The target is YedF, a sulfurtransferase-like selenium metabolism protein from Facklamia; the sequence used here may be just one domain of it. The binding site combines a helical surface with neighboring loops and carries several acidic side chains. The binder is a helical miniprotein of 72 residues.

Target sequence: MAEYIVVINSDKLGSGNDDLGHTLMKSFVSVLAQAEELPKEVILYNGGVLLAKEGADTVEDLQSLADKGVSVKACGTCTSFYEMKDHLAVGEETNMRYILDAQRTAAKVVYPA

Starting binder: PSLPERHIRISRETLQAVQQNKFSKAEIKAIRKEMMRQSTLVRRAMKKAGEDLKEFNQRMHVIREQIKALGQ

This is the structural model for those sequences.
């Protein structure tokens, strides 16, 4: 397990076409779940929390990461905003202090956007 | 049988049905999605009861991967 974390702030990878962005984010999460070197943690905030919402096509791959010991964290303010606190299918809620500290102390931060 | 063991049994029966029948790729994807939804509910119940998730997660992971392979 590598010493990097992944921080995701949107359900769309990159800016431009939204449908393409969603397709790319789904692909990114799928590739991450199959990677030989897994991250220590995946942190989701803003639109990124939607990837862990019940019914999202990314839930299976995020759960696969969690099954393999990867910590999955979702910003509680964000899950509250999207009214998904009872619909978080994968991971645990966290707060902005944790998210700052995780990014500040990680050996490497992979920030797809 | 406990809720987690019942879900594992039903999930294994589902795998057997997929192995023995011709489901479309779309149907297998729908089956995987529903199985994931039910597993999430079971995990929430186990957490509330203070039960460890490691064995459940491991057993369900194997079943899900086997069904996924049949839909490819």
């Amino acid at each position: 397990m590598a010493e990097y974390i992944v921080v995701i702030n949107s359900d769309k990878l990159g800016s431009g076409n939204d449908d393409l962005g969603h397709t790319l984010m789904k692909s990114f999460v799928s590739v991450l779940a199959q990677a030989e070197e897994l991250p220590k943690e995946v942190i989701l905030y803003n639109g990124g929390v939607l990837l862990a919402k019940e019914g999202a096509d990314t839930v299976e791959d995020l759960q696969s990461l969690a099954d393999k010991g990867v910590s999955v964290k979702a910003c509680g303010t964000c899950t509250s905003f999207y009214e998904m606190k009872d619909h978080l299918a994968v991971g645990e809620e966290t707060n902005m202090r944790y998210i700052l500290d995780a990014q500040r102390t990680a050996a490497k931060v992979v920030y797809p956007a | 049988p406990s809720l987690p063991e019942r879900h594992i049994r039903i999930s294994r029966e589902t795998l057997q049905a997929v192995q023995q029948n011709k489901f479309s790729k779309a149907e297998i994807k729908a089956i995987r999605k529903e199985m994931m939804r039910q597993s999430t509910l079971v995990r929430r119940a186990m957490k509330k009861a203070g039960e460890d998730l490691k064995e459940f997660n491991q057993r369900m992971h194997v079943i899900r991967e086997q069904i996924k392979a049949l839909g490819q």

All structures and outcomes here are computed rather than measured, with effects on binding inferred from the modelled complexes.

The helical part of the site includes the target's V59, E60, Q63, S64 and D67, and the loops include E54 and the stretch from D86 to G91. From the binder's second helix, R32 forms a salt bridge with E60, M36 lies against V59, E60 and Q63, and R43 rests on Q63. On the same helix, T40 touches A89, R44 hydrogen bonds to the backbone of D86 and L88, and K47 pairs with E92. From the third helix, N57, H61 and R64 converge on the target's D67.

Each step makes one or more replacements in the binder and is compared with the working design, the best one up to that point.

## Step 1: E51->I

E51->I is computed to be favorable. The position lies in a binder loop, and neither glutamate nor isoleucine makes a lasting contact with the target. Removing a negative charge might help near an acidic surface, but the contacts offer no explanation. I51 enters the working design.

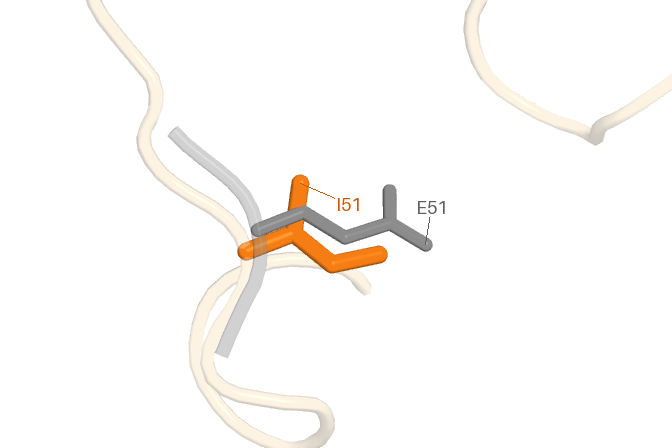
E51->I, with no target residue near enough to draw; in the close-ups, old side chains are gray, new ones orange and target residues blue. Only one of the repeated predictions is pictured each time, with dashes for its possible hydrogen bonds; the text goes by what most predictions agree on, which may be fewer bonds.

## Step 2: V18->L

V18->L is computed to be strongly unfavorable. V18 sits in the binder's first helix and has no stable contact with the target, yet with leucine there the binder no longer has a reliably predicted position. The larger side chain may disturb the binder's own packing. Valine stays.

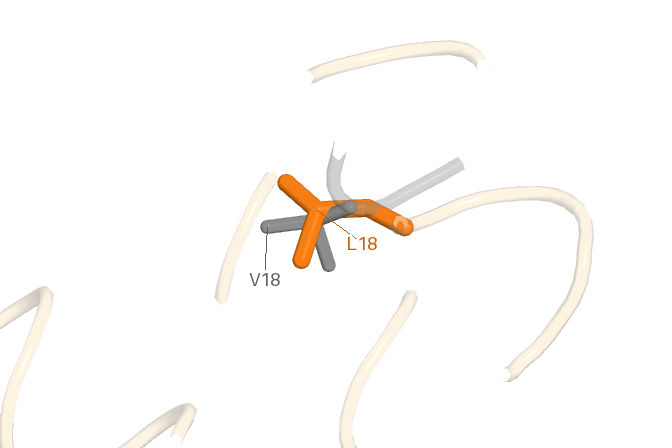
V18->L laid onto the earlier design's pose, with no target residue in range.

## Step 3: R32->I + H61->N

Together, R32->I + H61->N are computed to be highly unfavorable. The binder's R32 forms the salt bridge with E60, which isoleucine cannot make. H61, on the third helix, lies against the target's S64 and D67 and hydrogen bonds to D67; asparagine is still polar but lacks the ring. The complex becomes uncertain, either change could be responsible, and both are discarded.

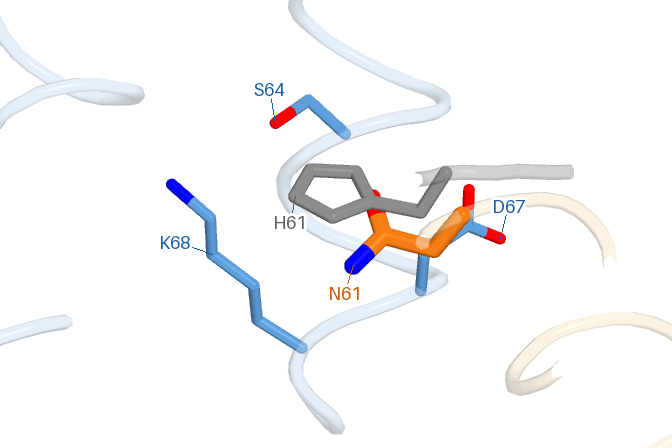
H61->N beside the target's S64, D67 and K68.

## Step 4: R64->K

The computed effect of R64->K is sharply unfavorable. The binder's R64 makes a salt bridge with the target's D67, and the lysine variant yields no dependable binding arrangement, although the charge is the same. Arginine reaches farther and can engage a carboxylate through its broad, flat guanidinium group, so geometry probably matters here. R64 is retained.

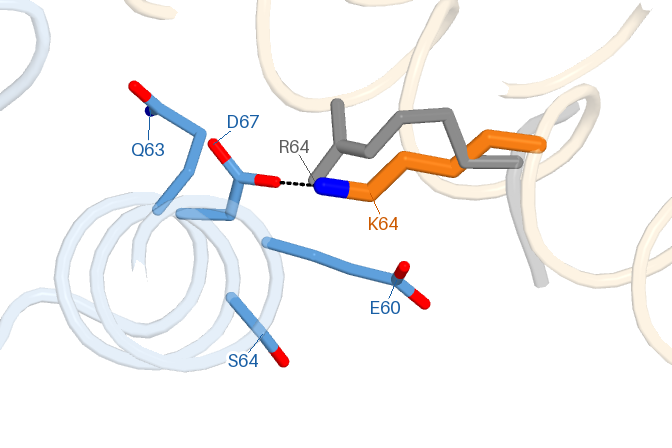
R64->K near the target's E60, Q63, S64 and D67.

## Step 5: R43->Y

R43->Y also comes out as strongly unfavorable in the computation. Arginine at this second-helix position lies against the target's Q63, whereas with tyrosine the binder cannot be placed with confidence. A rigid ring may fit less easily than a flexible chain, and the replacement also removes a positive charge facing an acidic site. The working design keeps R43.

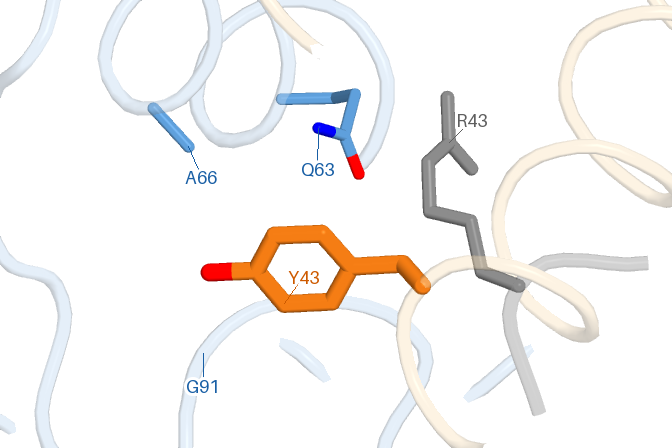
R43->Y with the target's Q63, A66 and G91.

## Step 6: R32->A + R44->K

The pair R32->A + R44->K is computed to be very unfavorable. In the working design, R32 pairs with the target's E60, while R44 pairs with E54 and hydrogen bonds to the backbone of D86 and L88. Alanine cannot form a salt bridge, and lysine has fewer ways to donate hydrogen bonds. With the second helix altered at both points, no convincing complex emerges. The effects cannot be separated, and neither replacement is kept.

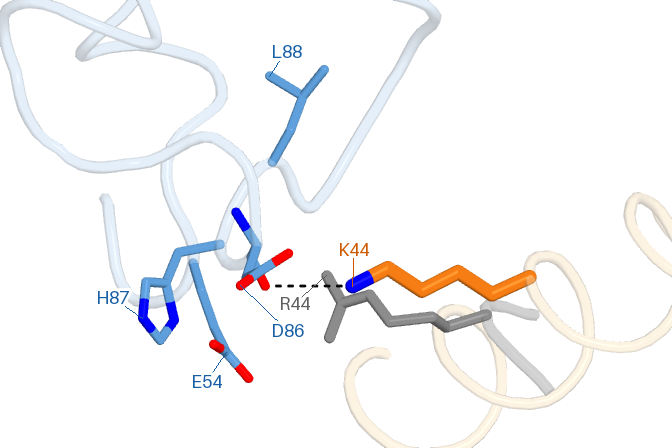
R44->K among the target's E54, D86, H87 and L88.

## Step 7: A17->F + T40->F

A17->F + T40->F is computed to be strongly favorable. Position 17, in the first helix, makes no steady contact with the target before or after. At position 40, threonine touches the target's E54 and A89, and phenylalanine keeps those contacts while also reaching H87. Meanwhile the binder's R44 gives up its salt bridge with E54 and its hydrogen bond to the L88 backbone.

A plausible reading is that the ring covers this loop surface more fully than a small polar side chain can. F17 may also contribute from within the binder, so the credit cannot be assigned to F40 alone. Both are carried forward.

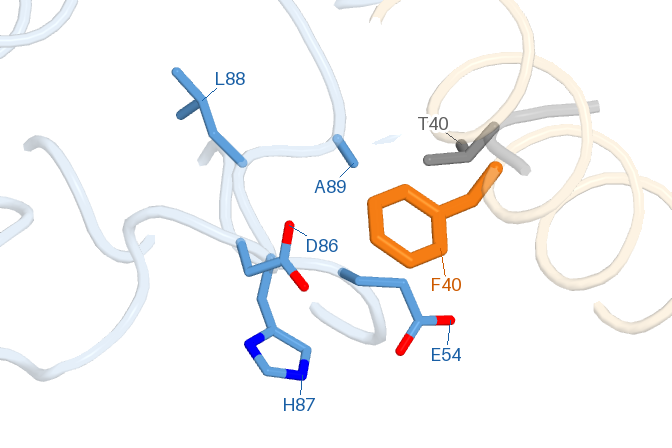
T40->F against the target's E54, D86, H87, L88 and A89.

## Step 8: S39->E

By computation, S39->E is heavily unfavorable. S39 sits in the second helix, near the target's Q63 but without a persistent contact. With glutamate, the binder's placement becomes unreliable in this sequence background. No lost serine contact accounts for that, and the working design is unchanged.

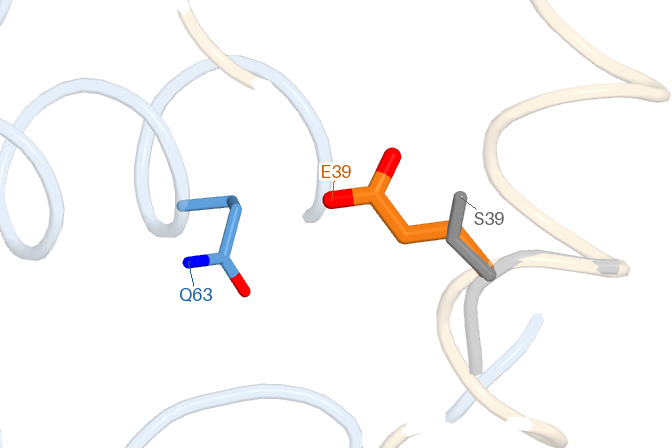
S39->E laid onto the earlier design's pose, near the target's Q63.

## Step 9: H7->L + Q20->E

For H7->L + Q20->E, the computed result is strongly unfavorable. Both positions belong to the first helix, and neither holds a contact with the target in either version. One change adds a hydrophobic side chain and the other a negative charge, but the interface does not reveal which matters. The pair is dropped.

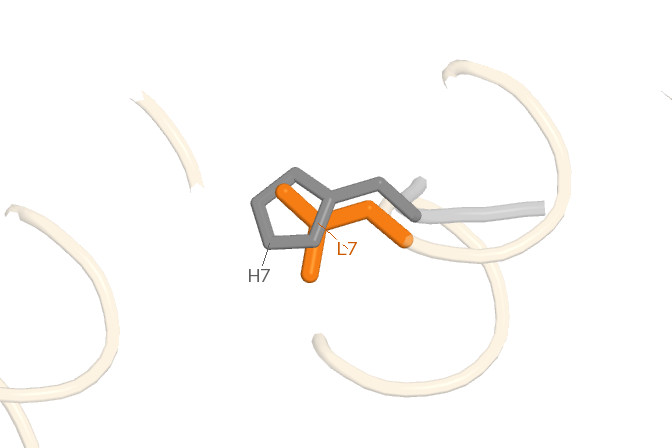
H7->L, with no target residue close enough to show.

## Step 10: F40->I + N57->V

F40->I + N57->V is computed to be deeply unfavorable. The binder's F40 rests on E54, H87 and A89, while N57, on the third helix, only grazes Q63 and D67. The variant has no trustworthy pose. Isoleucine is hydrophobic but shorter and branched, so it may not cover the loops as a flat ring does, though valine at 57 could also be at fault. F40 and N57 remain.

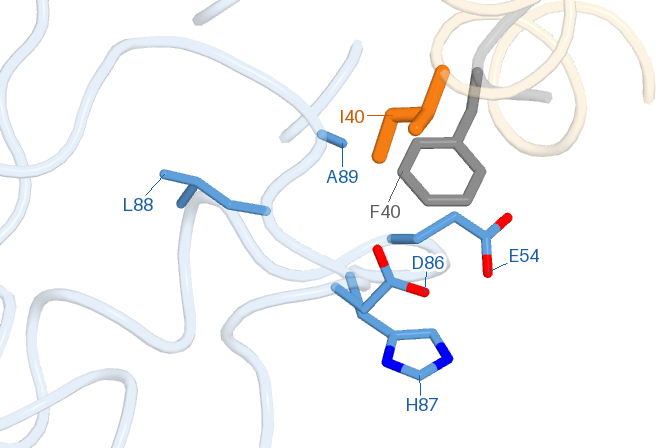
F40->I laid onto the earlier design's pose, with the target's E54, D86, H87, L88 and A89.

## Step 11: R37->D + K48->I + N57->R

The combination R37->D + K48->I + N57->R is computed to be severely unfavorable. On the second helix, R37 brushes the target's E54 and K48 forms a salt bridge with D86. The replacements put an acid near the first and remove the positive partner of the second. Arginine at 57 might seem to suit nearby D67, but the complex is too uncertain to show whether they pair. None of these is adopted.

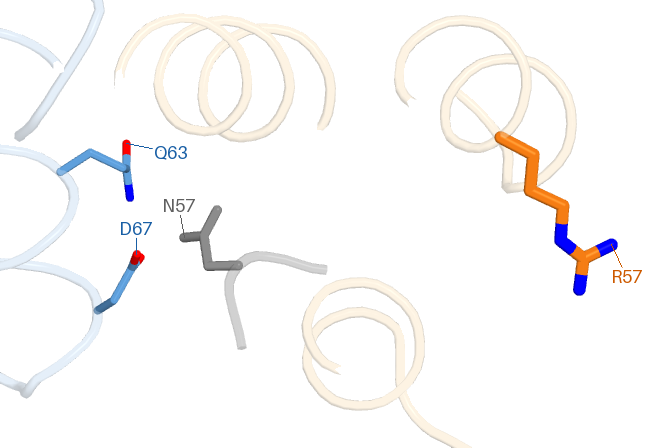
N57->R laid onto the earlier design's pose, beside the target's Q63 and D67.

## Step 12: S39->E + R44->K

Combining S39->E + R44->K gives a computed outcome that is very unfavorable. S39 has no regular target partner, but R44 now engages D86 closely, lying against it, pairing with its carboxylate and hydrogen bonding to its backbone. The variant lacks a credible pose. Since S39->E alone does the same in this background, the result says little about lysine at 44. Both are set aside.

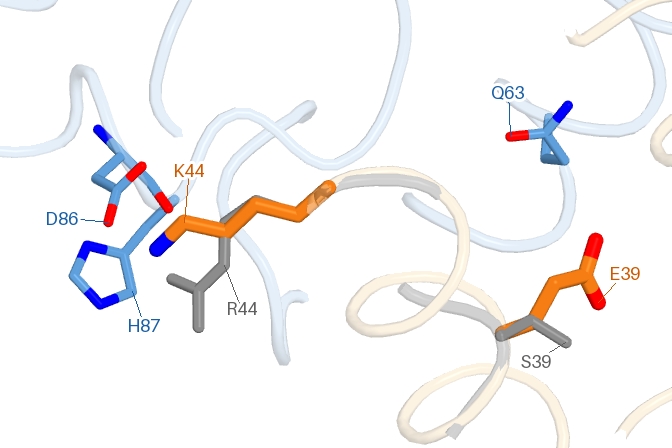
R44->K and S39->E laid onto the earlier design's pose, with the target's Q63, D86 and H87.

## Step 13: M36->R + K47->H + K48->N

M36->R + K47->H + K48->N is computed to be markedly unfavorable. All lie on the second helix, where M36 nestles against the target's V59, E60 and Q63, K47 hydrogen bonds to the G91 backbone, and K48 pairs with D86. Arginine brings a bulky charged group to a spot held by a nonpolar chain, and the other replacements shorten both lysines and largely remove their charge. Any of these could explain why the binder's position becomes doubtful, and the earlier residues stay.

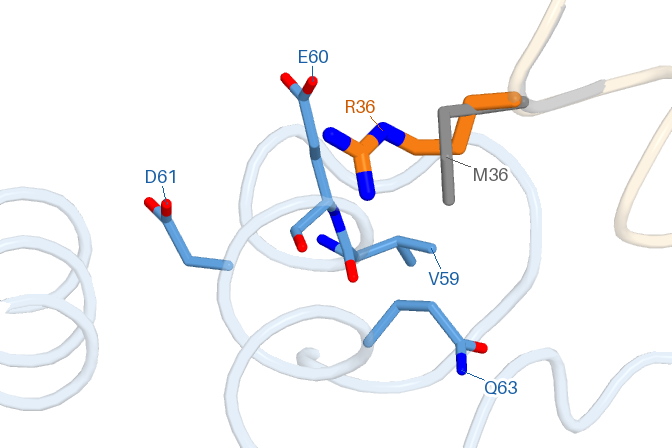
M36->R laid onto the earlier design's pose, against the target's V59, E60, D61 and Q63.

## Step 14: R32->W + K33->V + R43->Y

The computation finds R32->W + K33->V + R43->Y strongly unfavorable. The replacements strip positive charge from the second helix, at R32, which pairs with the target's E60, at K33, which skims G55, and at R43, which lies on Q63. No well-defined complex results. R43->Y was damaging by itself earlier, so the other changes cannot be judged individually. The working design stands.

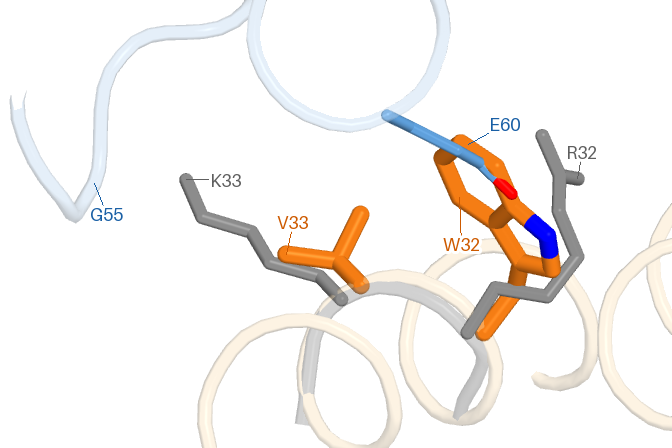
R32->W and K33->V laid onto the earlier design's pose, near the target's G55 and E60.

## Step 15: R44->K

On its own, R44->K is computed to be unfavorable, though less so than the combinations containing it. Lysine preserves the hydrogen bond to the backbone of the target's D86 but loses arginine's packing and salt bridge with that residue. This suggests that the wider guanidinium group can serve backbone and side chain at once, while lysine's compact tip cannot do so here. R44 stays.

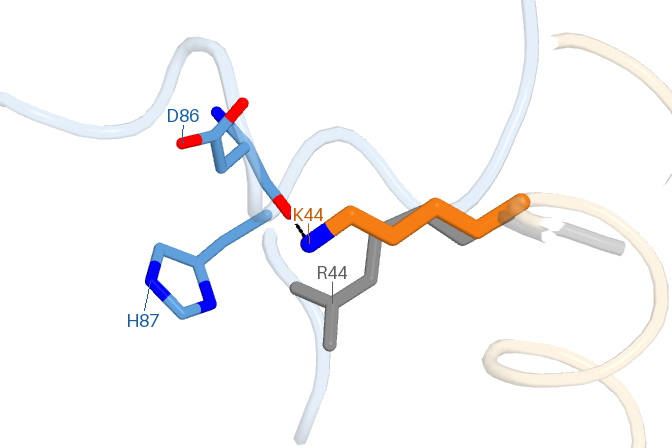
R44->K next to the target's D86 and H87.

## Step 16: F40->W

F40->W is computed to be strongly unfavorable. Tryptophan still lies against the target's E54, H87 and A89 and adds a hydrogen bond to the L88 backbone, while the binder's N57 settles onto D67. These contacts do not explain the decline. The larger ring may fit with some strain, and extra contacts evidently need not improve a prediction. Phenylalanine is kept.

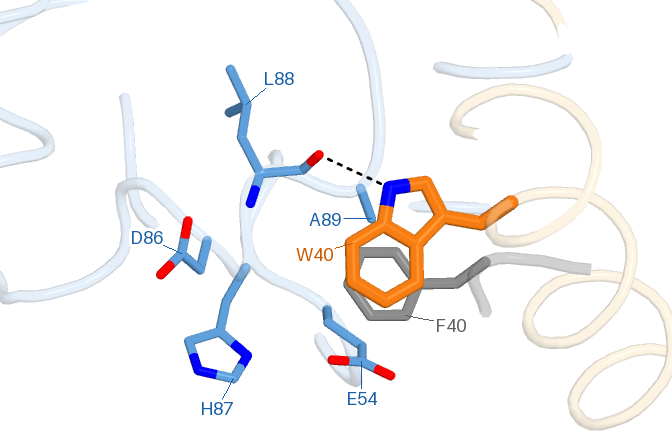
F40->W with the target's E54, D86, H87, L88 and A89.

## Step 17: H7->L + K22->G + S39->E

H7->L + K22->G + S39->E is computed to be favorable. Position 7 in the first helix and position 22 in a loop remain without steady target contacts, and E39 lightly touches the target's Q63. Elsewhere in the binder, R43 gains a salt bridge with D67, N57 packs against D67, and R64 comes to rest on E60.

S39->E fared badly alone, as did H7->L alongside Q20->E, so context appears to matter. Glycine might let the loop adjust and the helices seat differently, but K22->G is never tested alone. All of these replacements join the working design.

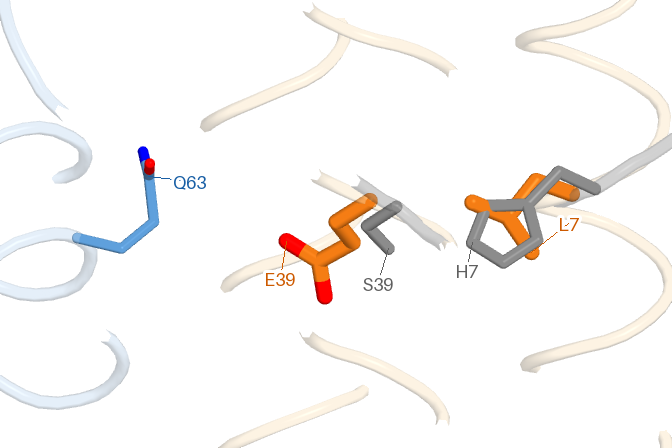
S39->E and H7->L, with the target's Q63.

## The final design

The best design overall carries H7->L + A17->F + K22->G + S39->E + T40->F + E51->I. Its interface is predicted with confidence, and it is computed to be far more favorable than the start.

Final binder: PSLPERLIRISRETLQFVQQNGFSKAEIKAIRKEMMRQEFLVRRAMKKAGIDLKEFNQRMHVIREQIKALGQ

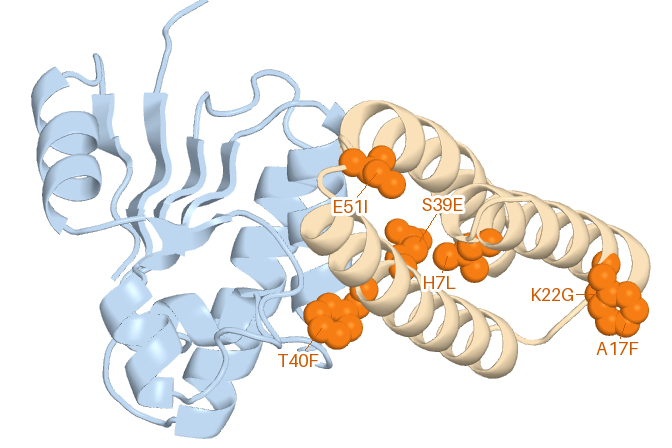
The final complex, with the target pale blue, the binder pale orange and side chains that differ from the start as orange spheres.

## What this target wants

The predictions favor a binder that meets the target's acids with arginine: R43 and R64 at D67, R44 at D86, and R32 at E60. Single replacements support the first three, and at 44 and 64 even lysine falls short. The case for R32 is less direct, since it is only ever replaced alongside other residues.

Against the loops at the target's E54 and H87 to A89, the predictions favor phenylalanine at binder position 40. Tryptophan does much worse, as does isoleucine when paired with N57->V. The modelled interface also uses a flexible nonpolar M36 against E60 and Q63, a long hydrogen-bond donor in K47 at the G91 backbone, and polar N57 and H61 around D67, though none of these is tested in isolation.

The models argue against stripping positive charge from the binding face, putting tyrosine at 43, or swapping valine for leucine at 18. Glutamate at 39 is favored only together with L7 and G22, so changes at the edge of the interface or away from it are best judged in the full sequence.